Engineer: This site on a mycobacterial anti-sigma factor antagonist mixes greasy helical surface with acidic loop residues, so a binder must cover hydrocarbon without stranding polar groups.

The target is: MIDVGNEDAGPAASGTVEEWFGRVVVIAVSGDLDMVTAPRLNVAIDAAIRKDPQALVVDLSAVDFLASAGMGVLIAASQRLANSTGFGVVAHGPATSRPLMLLGIDSLLDVFDTLDEALTSVTTPATRR

The starting minibinder is: MSFRELLKELFKAYKKLGFNEENIKELLKMSYEYGKKKGNLRKYLADAFFPPFPVIYPDDEEIIKLFKSFRDFFLEHKDNPEEFLEFLEEN

Predicted complex (target, then binder):
Amino acid sequence: MIDVGNEDAGPAASGTVEEWFGRVVVIAVSGDLDMVTAPRLNVAIDAAIRKDPQALVVDLSAVDFLASAGMGVLIAASQRLANSTGFGVVAHGPATSRPLMLLGIDSLLDVFDTLDEALTSVTTPATRR
Amino acid sequence: MSFRELLKELFKAYKKLGFNEENIKELLKMSYEYGKKKGNLRKYLADAFFPPFPVIYPDDEEIIKLFKSFRDFFLEHKDNPEEFLEFLEEN
Repeated sequence: MIDVGNEDAGPAASGTVEEWFGRVVVIAVSGDLDMVTAPRLNVAIDAAIRKDPQALVVDLSAVDFLASAGMGVLIAASQRLANSTGFGVVAHGPATSRPLMLLGIDSLLDVFDTLDEALTSVTTPATRR
Repeated sequence: MSFRELLKELFKAYKKLGFNEENIKELLKMSYEYGKKKGNLRKYLADAFFPPFPVIYPDDEEIIKLFKSFRDFFLEHKDNPEEFLEFLEEN
């Protein structure tokens, strides 16, 4: 098993952490999700998809700023996984769910207030039982 | 083109792409406030505007040129946050 991420204690530790809940992979994002950091999320999503999960959840709970580049990665992931793998986004509050709503992107993604809600939704009722 | 004229054209482009102008203004105000808090208005304003647009890639050459002009403006004119704020407050 490849270790999830390289954790450094400190304020420069922006990035992603991969966690598994059964066959659902969760990618937790922290810090700013912008033009500089969005490629890192895309790499993490690519790596997670290659492990053939039942569903993939991007958890933005620790994100302080969600820029258009980050939103683009989420939408591309949703389109890539459509009809084959469950996909959801955890976002709540002014830094994340509000920008998604202002741009109407919440109608293109399954957005949940909490990780527990996302995990429940992507595991029931799946079209692939 | 002046910064204010560029902003007006950018809002027209967002409207043409189907976005609500008031929602874009709110997003820009949020980005302004976050950028002010972080001490880097230009980064956070540029990041707010530079779209990987999610629903539609612009296939309109005029819109593509406009977004490139906006990006180039921020790369070259690092000292116009006051004009941005004035534009937002006019609405």

Analyst: Every structure and binding effect here is computed, not measured. Mutated residues are the binder's, the partners they touch are the target's, and each trial is compared with the running best.

Engineer: The first trial puts methionine in place of Phe11, glutamate in place of Lys43 and glycine in place of Pro51. Phe11 has no steady partner, Lys43 salt-bridges Asp34, and Pro51 grazes Ser68. Positive, negative or null for affinity?

Analyst: Null, most likely, so the starting design stays. Glu43 rests on Met35, while binder Lys38 pairs with Asp32 and binder Tyr44 hydrogen-bonds Asp34, perhaps offsetting the lost bridge.

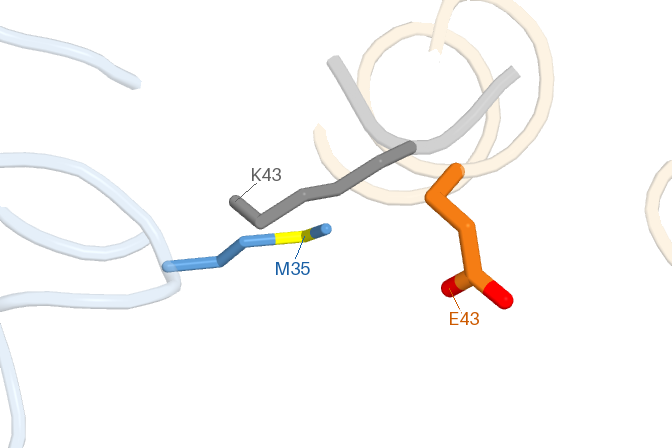
Glutamate (new, orange) in place of Lys43 (old, gray), with target Met35 (blue). Each close-up shows one of several predicted models, with close polar atoms joined by dashes; the text follows the consensus of the predictions, so the two can differ.

Engineer: Take phenylalanine in place of Leu27, threonine in place of Ser31 and glutamate in place of Lys43. Leu27 touches Pro99 and Leu103, Ser31 meets Phe65, and Lys43 bridges to Asp34. Does the complex strengthen or weaken?

Analyst: It is predicted to strengthen, and this becomes the running best. Phe27 additionally reaches Met71 and Leu102, while Thr31 and Glu43 make only glancing contact. The larger ring plausibly fills the hydrophobic patch better, though its effect is not isolated.

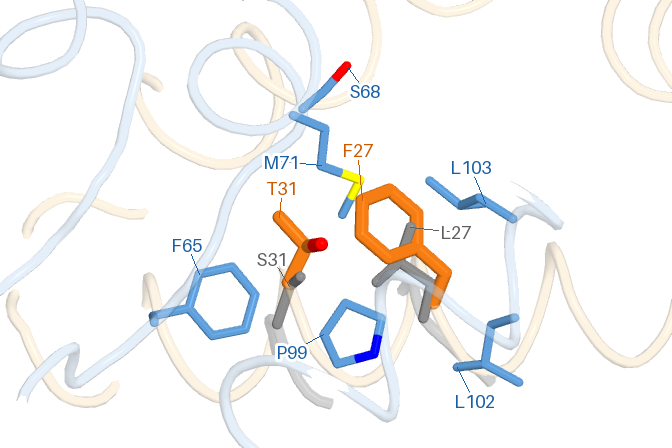
Phenylalanine and threonine in place of Leu27 and Ser31, with target Phe65, Met71 and Leu103.

Engineer: Next come methionine in place of Asn40, alanine in place of Pro52 and aspartate in place of Asn80. Only Pro52 has a partner, Gly72. Which way does binding move?

Analyst: Predicted binding stays put, as does the running best. Ala52 hydrogen-bonds Ser68 through its backbone and Met40 brushes Val36, but binder Tyr44 loses its bond to Asp32, possibly an even trade.

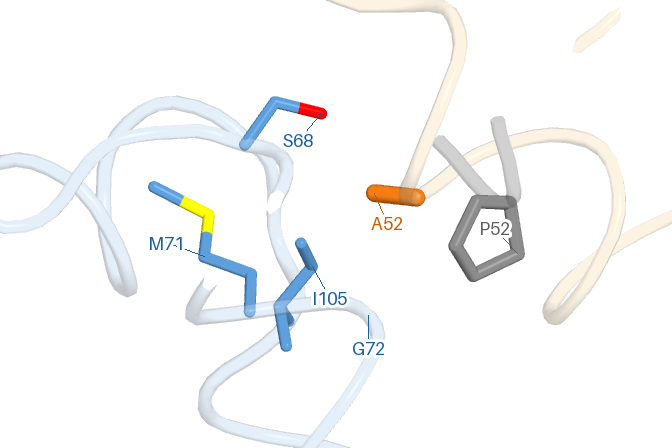
Alanine in place of Pro52, with target Ser68 and Gly72.

Engineer: What happens with asparagine in place of Met30, lysine in place of Asp47 and tyrosine in place of Ala48? Met30 covers Arg98 and Pro99, Asp47 hydrogen-bonds the backbone of Met35, Ser68 and Ala69, and Ala48 grazes Ser68.

Analyst: Predicted binding deteriorates sharply. Tyr48 bonds to Asp34, but Asn30 and Lys47 hardly reach the target. Lysine cannot accept backbone hydrogen bonds as aspartate does, which probably contributes.

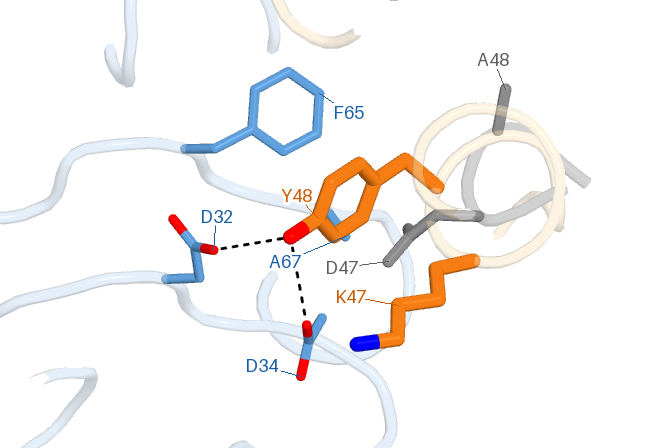
Lysine and tyrosine in place of Asp47 and Ala48, with target Asp34 and Ala67.

Engineer: Rate leucine in place of Phe27, isoleucine in place of Met30 and lysine in place of Ile56. Phe27 fills the Met71 patch, Met30 covers Arg98 and Pro99, and Ile56 meets Ile75 and Leu108.

Analyst: Negative for predicted affinity. Leu27 misses Met71, Ile30 only skims the surface, and Lys56 has no lasting contact. Thinner hydrophobic packing is the likely cost.

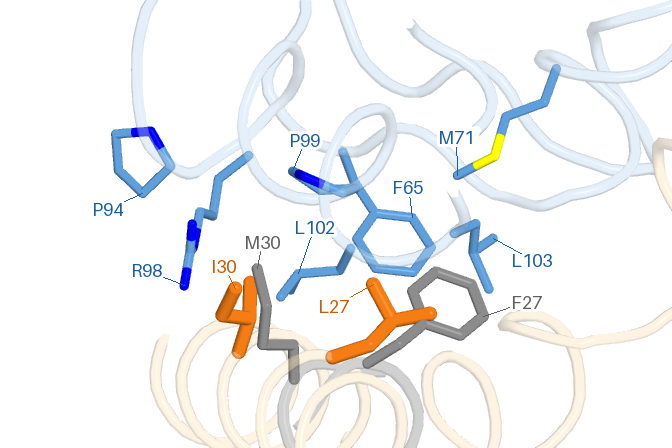
Leucine and isoleucine in place of Phe27 and Met30, with target Met71 and Pro99.

Engineer: Consider glutamate in place of Lys12, glycine in place of Pro51 and alanine in place of Pro52. Only Pro52 touches the target, at Gly72. Stronger or weaker?

Analyst: Stronger in the prediction, and all three carry forward. The binder's backbone at Ala48, Phe49, Gly51 and Ala52 now hydrogen-bonds Ser68. Proline lacks an amide hydrogen and restricts the chain, so removing both may let this stretch fit around Ser68. Neither replacement helped separately, although different mutations accompanied them.

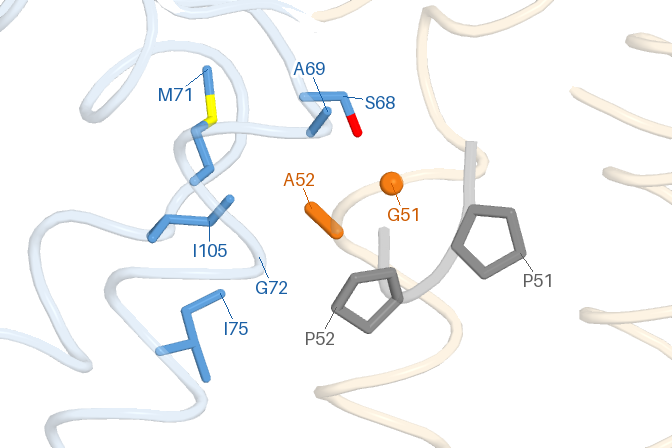
Glycine and alanine in place of Pro51 and Pro52, with target Ser68 and Gly72.

Engineer: Where does binding go with tryptophan in place of Phe19, glutamate in place of Ile24 and glutamine in place of Glu43? Phe19 lies against Leu103, Ile24 grazes Leu102 and Leu103, and Glu43 brushes Met35.

Analyst: Steeply downward, as modelled. Gln43 settles on Met35 and Val36, but Trp19 leaves Leu103 and several backbone bonds to Ser68 vanish. Glu24 also puts charge beside leucines, which is probably unfavorable.

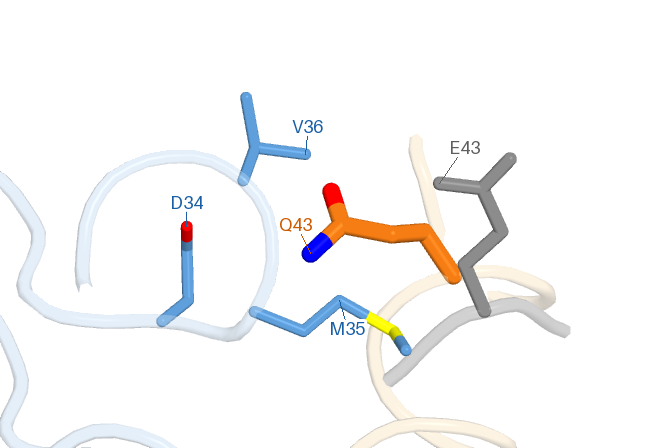
Glutamine in place of Glu43, with target Met35 and Val36.

Engineer: Suppose the binder carries glycine in place of Tyr44, proline in place of Gly51 and valine in place of Ile56. Tyr44 engages Asp34 and Phe65, Gly51 bonds to Ser68, and Ile56 meets Ile75, Ile105 and Leu108. What happens?

Analyst: Binding is expected to deteriorate greatly. Gly44 loses contact, Val56 hardly reaches, and Pro51 touches Ser68 without the hydrogen bond. Lost packing and a constrained backbone may both matter.

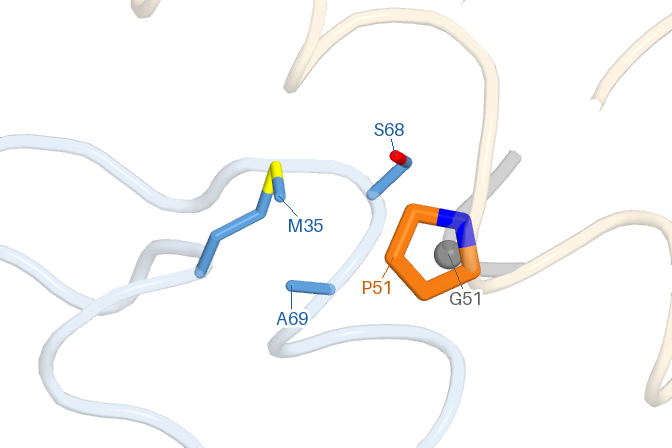
Proline in place of Gly51, with target Met35, Ser68 and Ala69.

Engineer: Rate leucine in place of Met30, arginine in place of Gly51 and glutamine in place of Ala52. Met30 covers Arg98 and Pro99; the others bond to Ser68 through their backbones.

Analyst: Strongly negative, by prediction. Leu30 sits loosely. Arg51 and Gln52 both contact Ser68, Gln52 with a hydrogen bond, but backbone bonds there disappear. Bulky side chains may hold the main chain away.

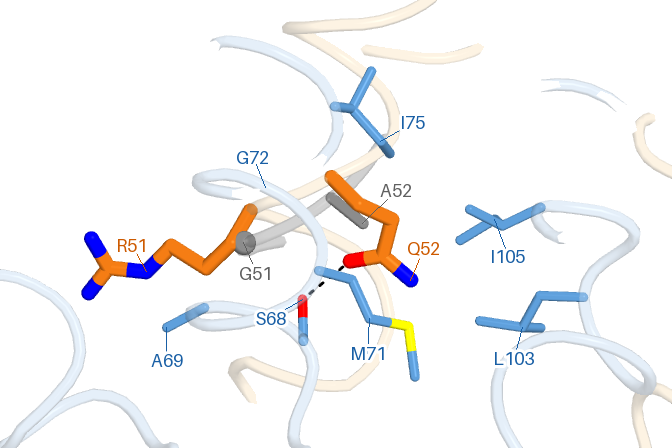
Arginine and glutamine in place of Gly51 and Ala52, with target Ser68 and Met71.

Engineer: Now take methionine in place of Asn40, lysine in place of Glu61 and leucine in place of Phe84. None of the originals steadily touches the target. Does this strengthen or weaken the complex?

Analyst: It strengthens the modelled complex and becomes the running best. Met40 merely brushes Met35 and Val36, and the others remain out of contact, so the contacts do not explain the gain.

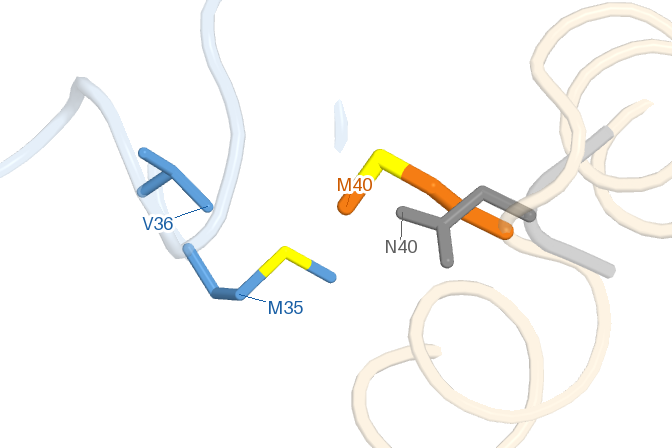
Methionine in place of Asn40, with target Met35 and Val36.

Engineer: In what direction do lysine in place of Glu22, valine in place of Phe49 and lysine in place of Pro58 move binding? Only Phe49 has a contact, a backbone bond to Ser68.

Analyst: Upward in the prediction, so these are kept. Lys58 grazes Gln79, while Lys22 and Val49 have no steady partner. Binder Asp47 gains a bond to the Ser68 backbone, but other bonds to Ser68 go, leaving the cause unclear.

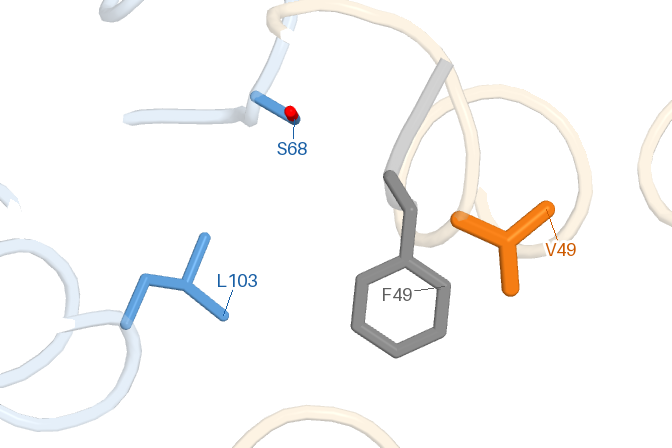
Valine in place of Phe49, with target Ser68 and Leu103.

Engineer: What follows from leucine in place of Phe19, glutamate in place of Phe27 and tyrosine in place of Lys58? Phe19 now only skims Leu103, Phe27 fills the Met71 patch, and Lys58 grazes Gln79.

Analyst: Computed binding deteriorates. Leu19 still skims Leu103, and Tyr58 loses contact. Glu27 misses Met71 and sits among Pro99, Leu102 and Leu103, where stripping water from a carboxylate is probably costly.

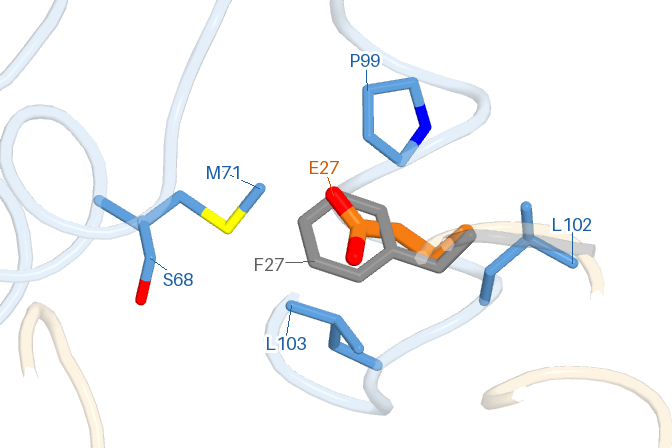
Glutamate in place of Phe27, with target Met71, Pro99 and Leu103.

Engineer: Rate tryptophan in place of Glu26, methionine in place of Asp47 and aspartate in place of Ala48. Glu26 salt-bridges Arg98, Asp47 bonds to the Ser68 and Ala69 backbone, and Ala48 grazes Ser68.

Analyst: Heavily negative for predicted affinity. Trp26 lies against Arg98 without pairing charges, and Met47 retains only Met35. Asp48 bonds to the Ala69 backbone, apparently too little to replace the lost polar interactions.

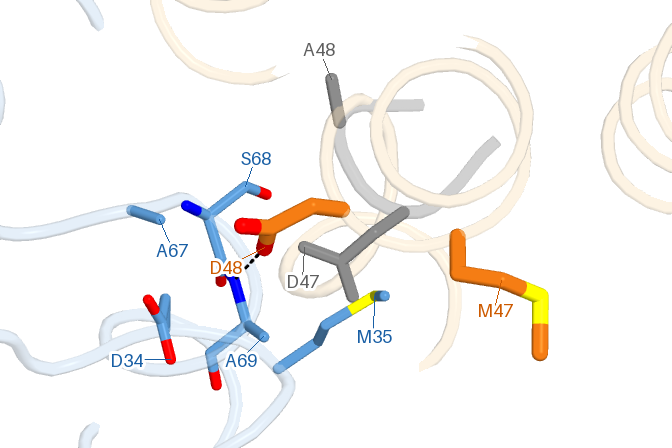
Methionine and aspartate in place of Asp47 and Ala48, with target Ser68 and Ala69.

Engineer: Consider alanine in place of Ile24, arginine in place of Glu43 and isoleucine in place of Val55. Ile24 skims Leu102 and Leu103, Glu43 brushes Met35, and Val55 covers Gly72, Ile75 and Ala76. Stronger or weaker?

Analyst: Weaker, as computed. Arg43 and Ile55 keep the same partners, Ala24 loses Leu103, and binder Lys38 no longer nestles against Asp32. These small shifts offer no clear explanation.

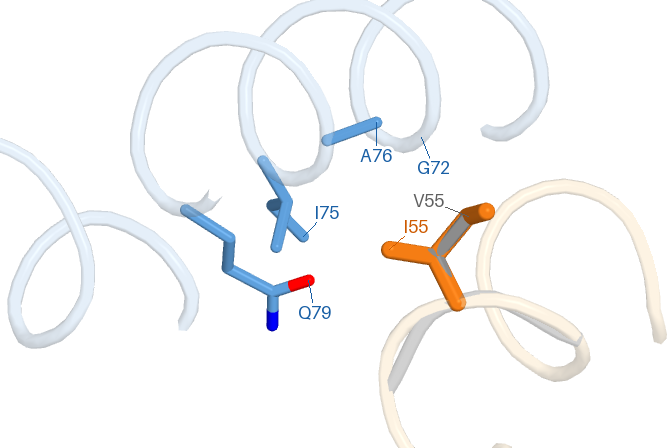
Isoleucine in place of Val55, with target Gly72, Ile75 and Ala76.

Engineer: Take aspartate in place of Glu26, isoleucine in place of Phe27 and valine in place of Asp47. The originals engage Arg98, the Met71 patch, and the Ser68 and Ala69 backbone, respectively. Which way does binding move?

Analyst: Far downward, by prediction. Asp26 loses the salt bridge, Ile27 misses Met71, and Val47 cannot make the hydrogen bonds. Reach seems to matter alongside polarity, since Asp26 keeps the charge but is shorter.

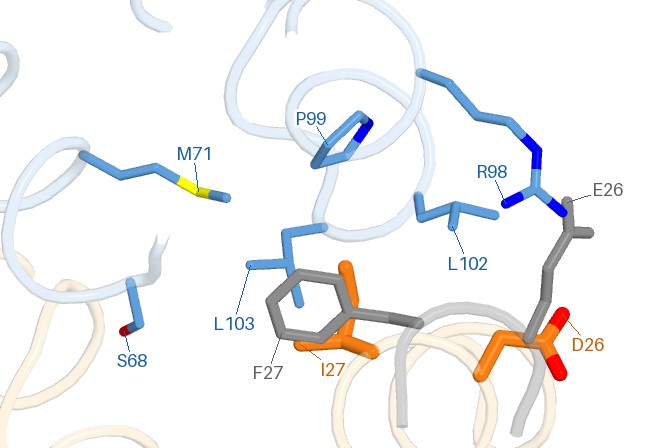
Aspartate and isoleucine in place of Glu26 and Phe27, with target Met71 and Arg98.

Engineer: What happens with methionine in place of Thr31, asparagine in place of Gly51 and isoleucine in place of Val55? Thr31 brushes Phe65, Gly51 skims Ser68 and Ala69, and Val55 covers Gly72, Ile75 and Ala76.

Analyst: Predicted binding falls sharply, although Met31 lies against Phe65 and Ala67, Asn51 meets Ala69, and Ile55 keeps its partners. The contacts do not account for this; position 51 may have little room for a side chain.

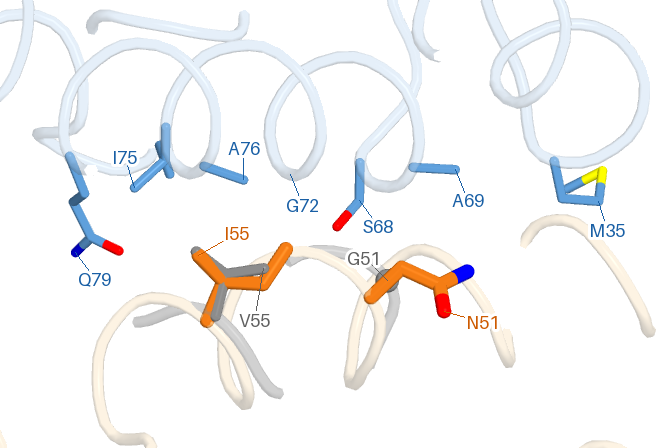
Asparagine and isoleucine in place of Gly51 and Val55, with target Ala69 and Ile75.

Engineer: Rate isoleucine in place of Tyr34, threonine in place of Ala48 and isoleucine in place of Gly51. Tyr34 hydrogen-bonds Asp32 and leans on Phe65; the others lightly touch Ser68.

Analyst: Very negative in the prediction. Ile34 keeps only Phe65, and Ile51 makes glancing contacts. Thr48 gains a backbone bond to Ser68, but binder Asp47 loses its bond there. The missing tyrosine hydroxyl and crowding near Ser68 are plausible causes.

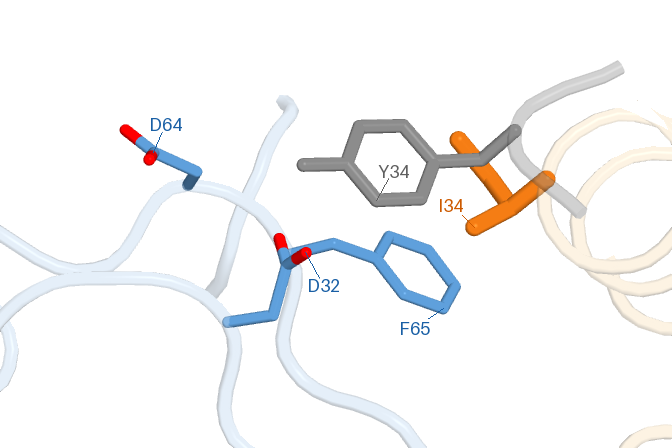
Isoleucine in place of Tyr34, with target Asp32 and Phe65.

Engineer: Next are arginine in place of Tyr34, phenylalanine in place of Tyr44 and phenylalanine in place of Val49. The tyrosines hydrogen-bond target Asp32 and Asp34, respectively; Val49 has no steady partner. Does the complex strengthen or weaken?

Analyst: It is expected to weaken. Arg34 salt-bridges Asp32, Phe44 keeps its packing without the hydrogen bond, and Phe49 stays out of contact. This acidic edge may prefer tyrosine's combination of ring and hydroxyl.

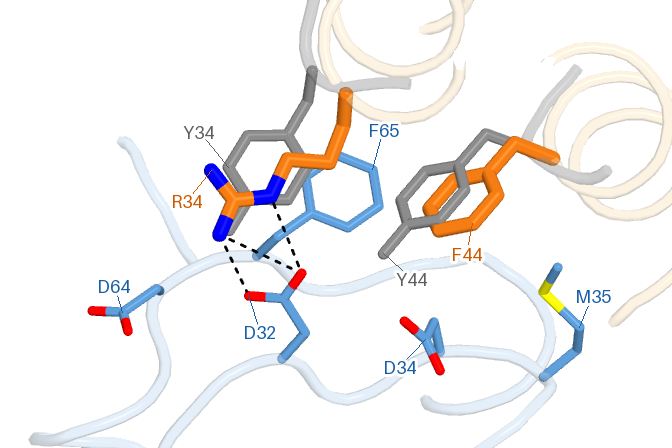
Arginine and phenylalanine in place of Tyr34 and Tyr44, with target Asp32 and Asp34.

Engineer: Where does binding go with tryptophan in place of Asn23, tryptophan in place of Ile24 and tyrosine in place of Glu43? Asn23 rests on Leu102, Ile24 skims Leu102 and Leu103, and Glu43 brushes Met35.

Analyst: Steeply downward, as modelled. Trp23 meets Leu102, Trp24 meets Leu103, and Tyr43 bonds to the Met35 and Val36 backbone. However, binder Lys38, Tyr44 and Asp47 each lose some packing, so the large rings may disturb the existing fit.

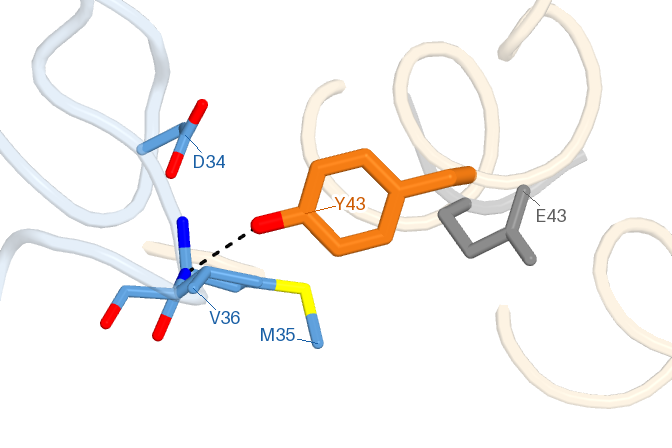
Tyrosine in place of Glu43, with target Asp34, Met35 and Val36.

Engineer: Which design is best overall?

Analyst: The running best from the trial introducing Lys22, Val49 and Lys58. It is predicted to bind far better than the start, with a confidently modelled interface.

Its sequence is: MSFRELLKELFEAYKKLGFNEKNIKEFLKMTYEYGKKKGMLREYLADAVFGAFPVIYKDDKEIIKLFKSFRDFFLEHKDNPEELLEFLEEN

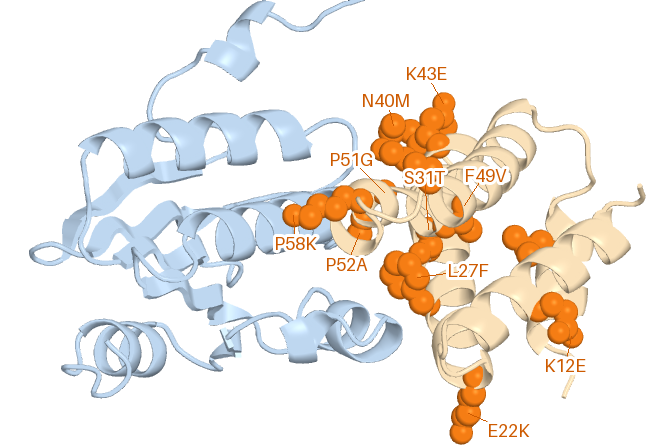
The final complex, target pale blue and binder pale orange, with side chains that differ from the start as orange spheres.

Engineer: What does this target want from a binder?

Analyst: Because the mutations come in groups, individual preferences are inferences. For the hydrophobic surface, the predictions favor binder Phe27 against target Met71, Pro99, Leu102 and Leu103, a flexible Met30 over target Pro99, and aliphatic Val55 and Ile56 around target Ile75.

For the polar surface, they favor binder Glu26 reaching target Arg98, and binder Tyr34, Lys38 and Tyr44 engaging target Asp32 and Asp34, with both rings on target Phe65. At target Ser68 and Ala69, where a helix begins, they favor binder Asp47 accepting backbone hydrogen bonds, with small Gly51 and Ala52 alongside.

They disfavor charge at binder positions 27 and 56, loss of the carboxylate at 47 or the tyrosines at 34 and 44, and proline or bulk at 51 and 52. They also warn against large side chains that add contacts at the expense of existing ones.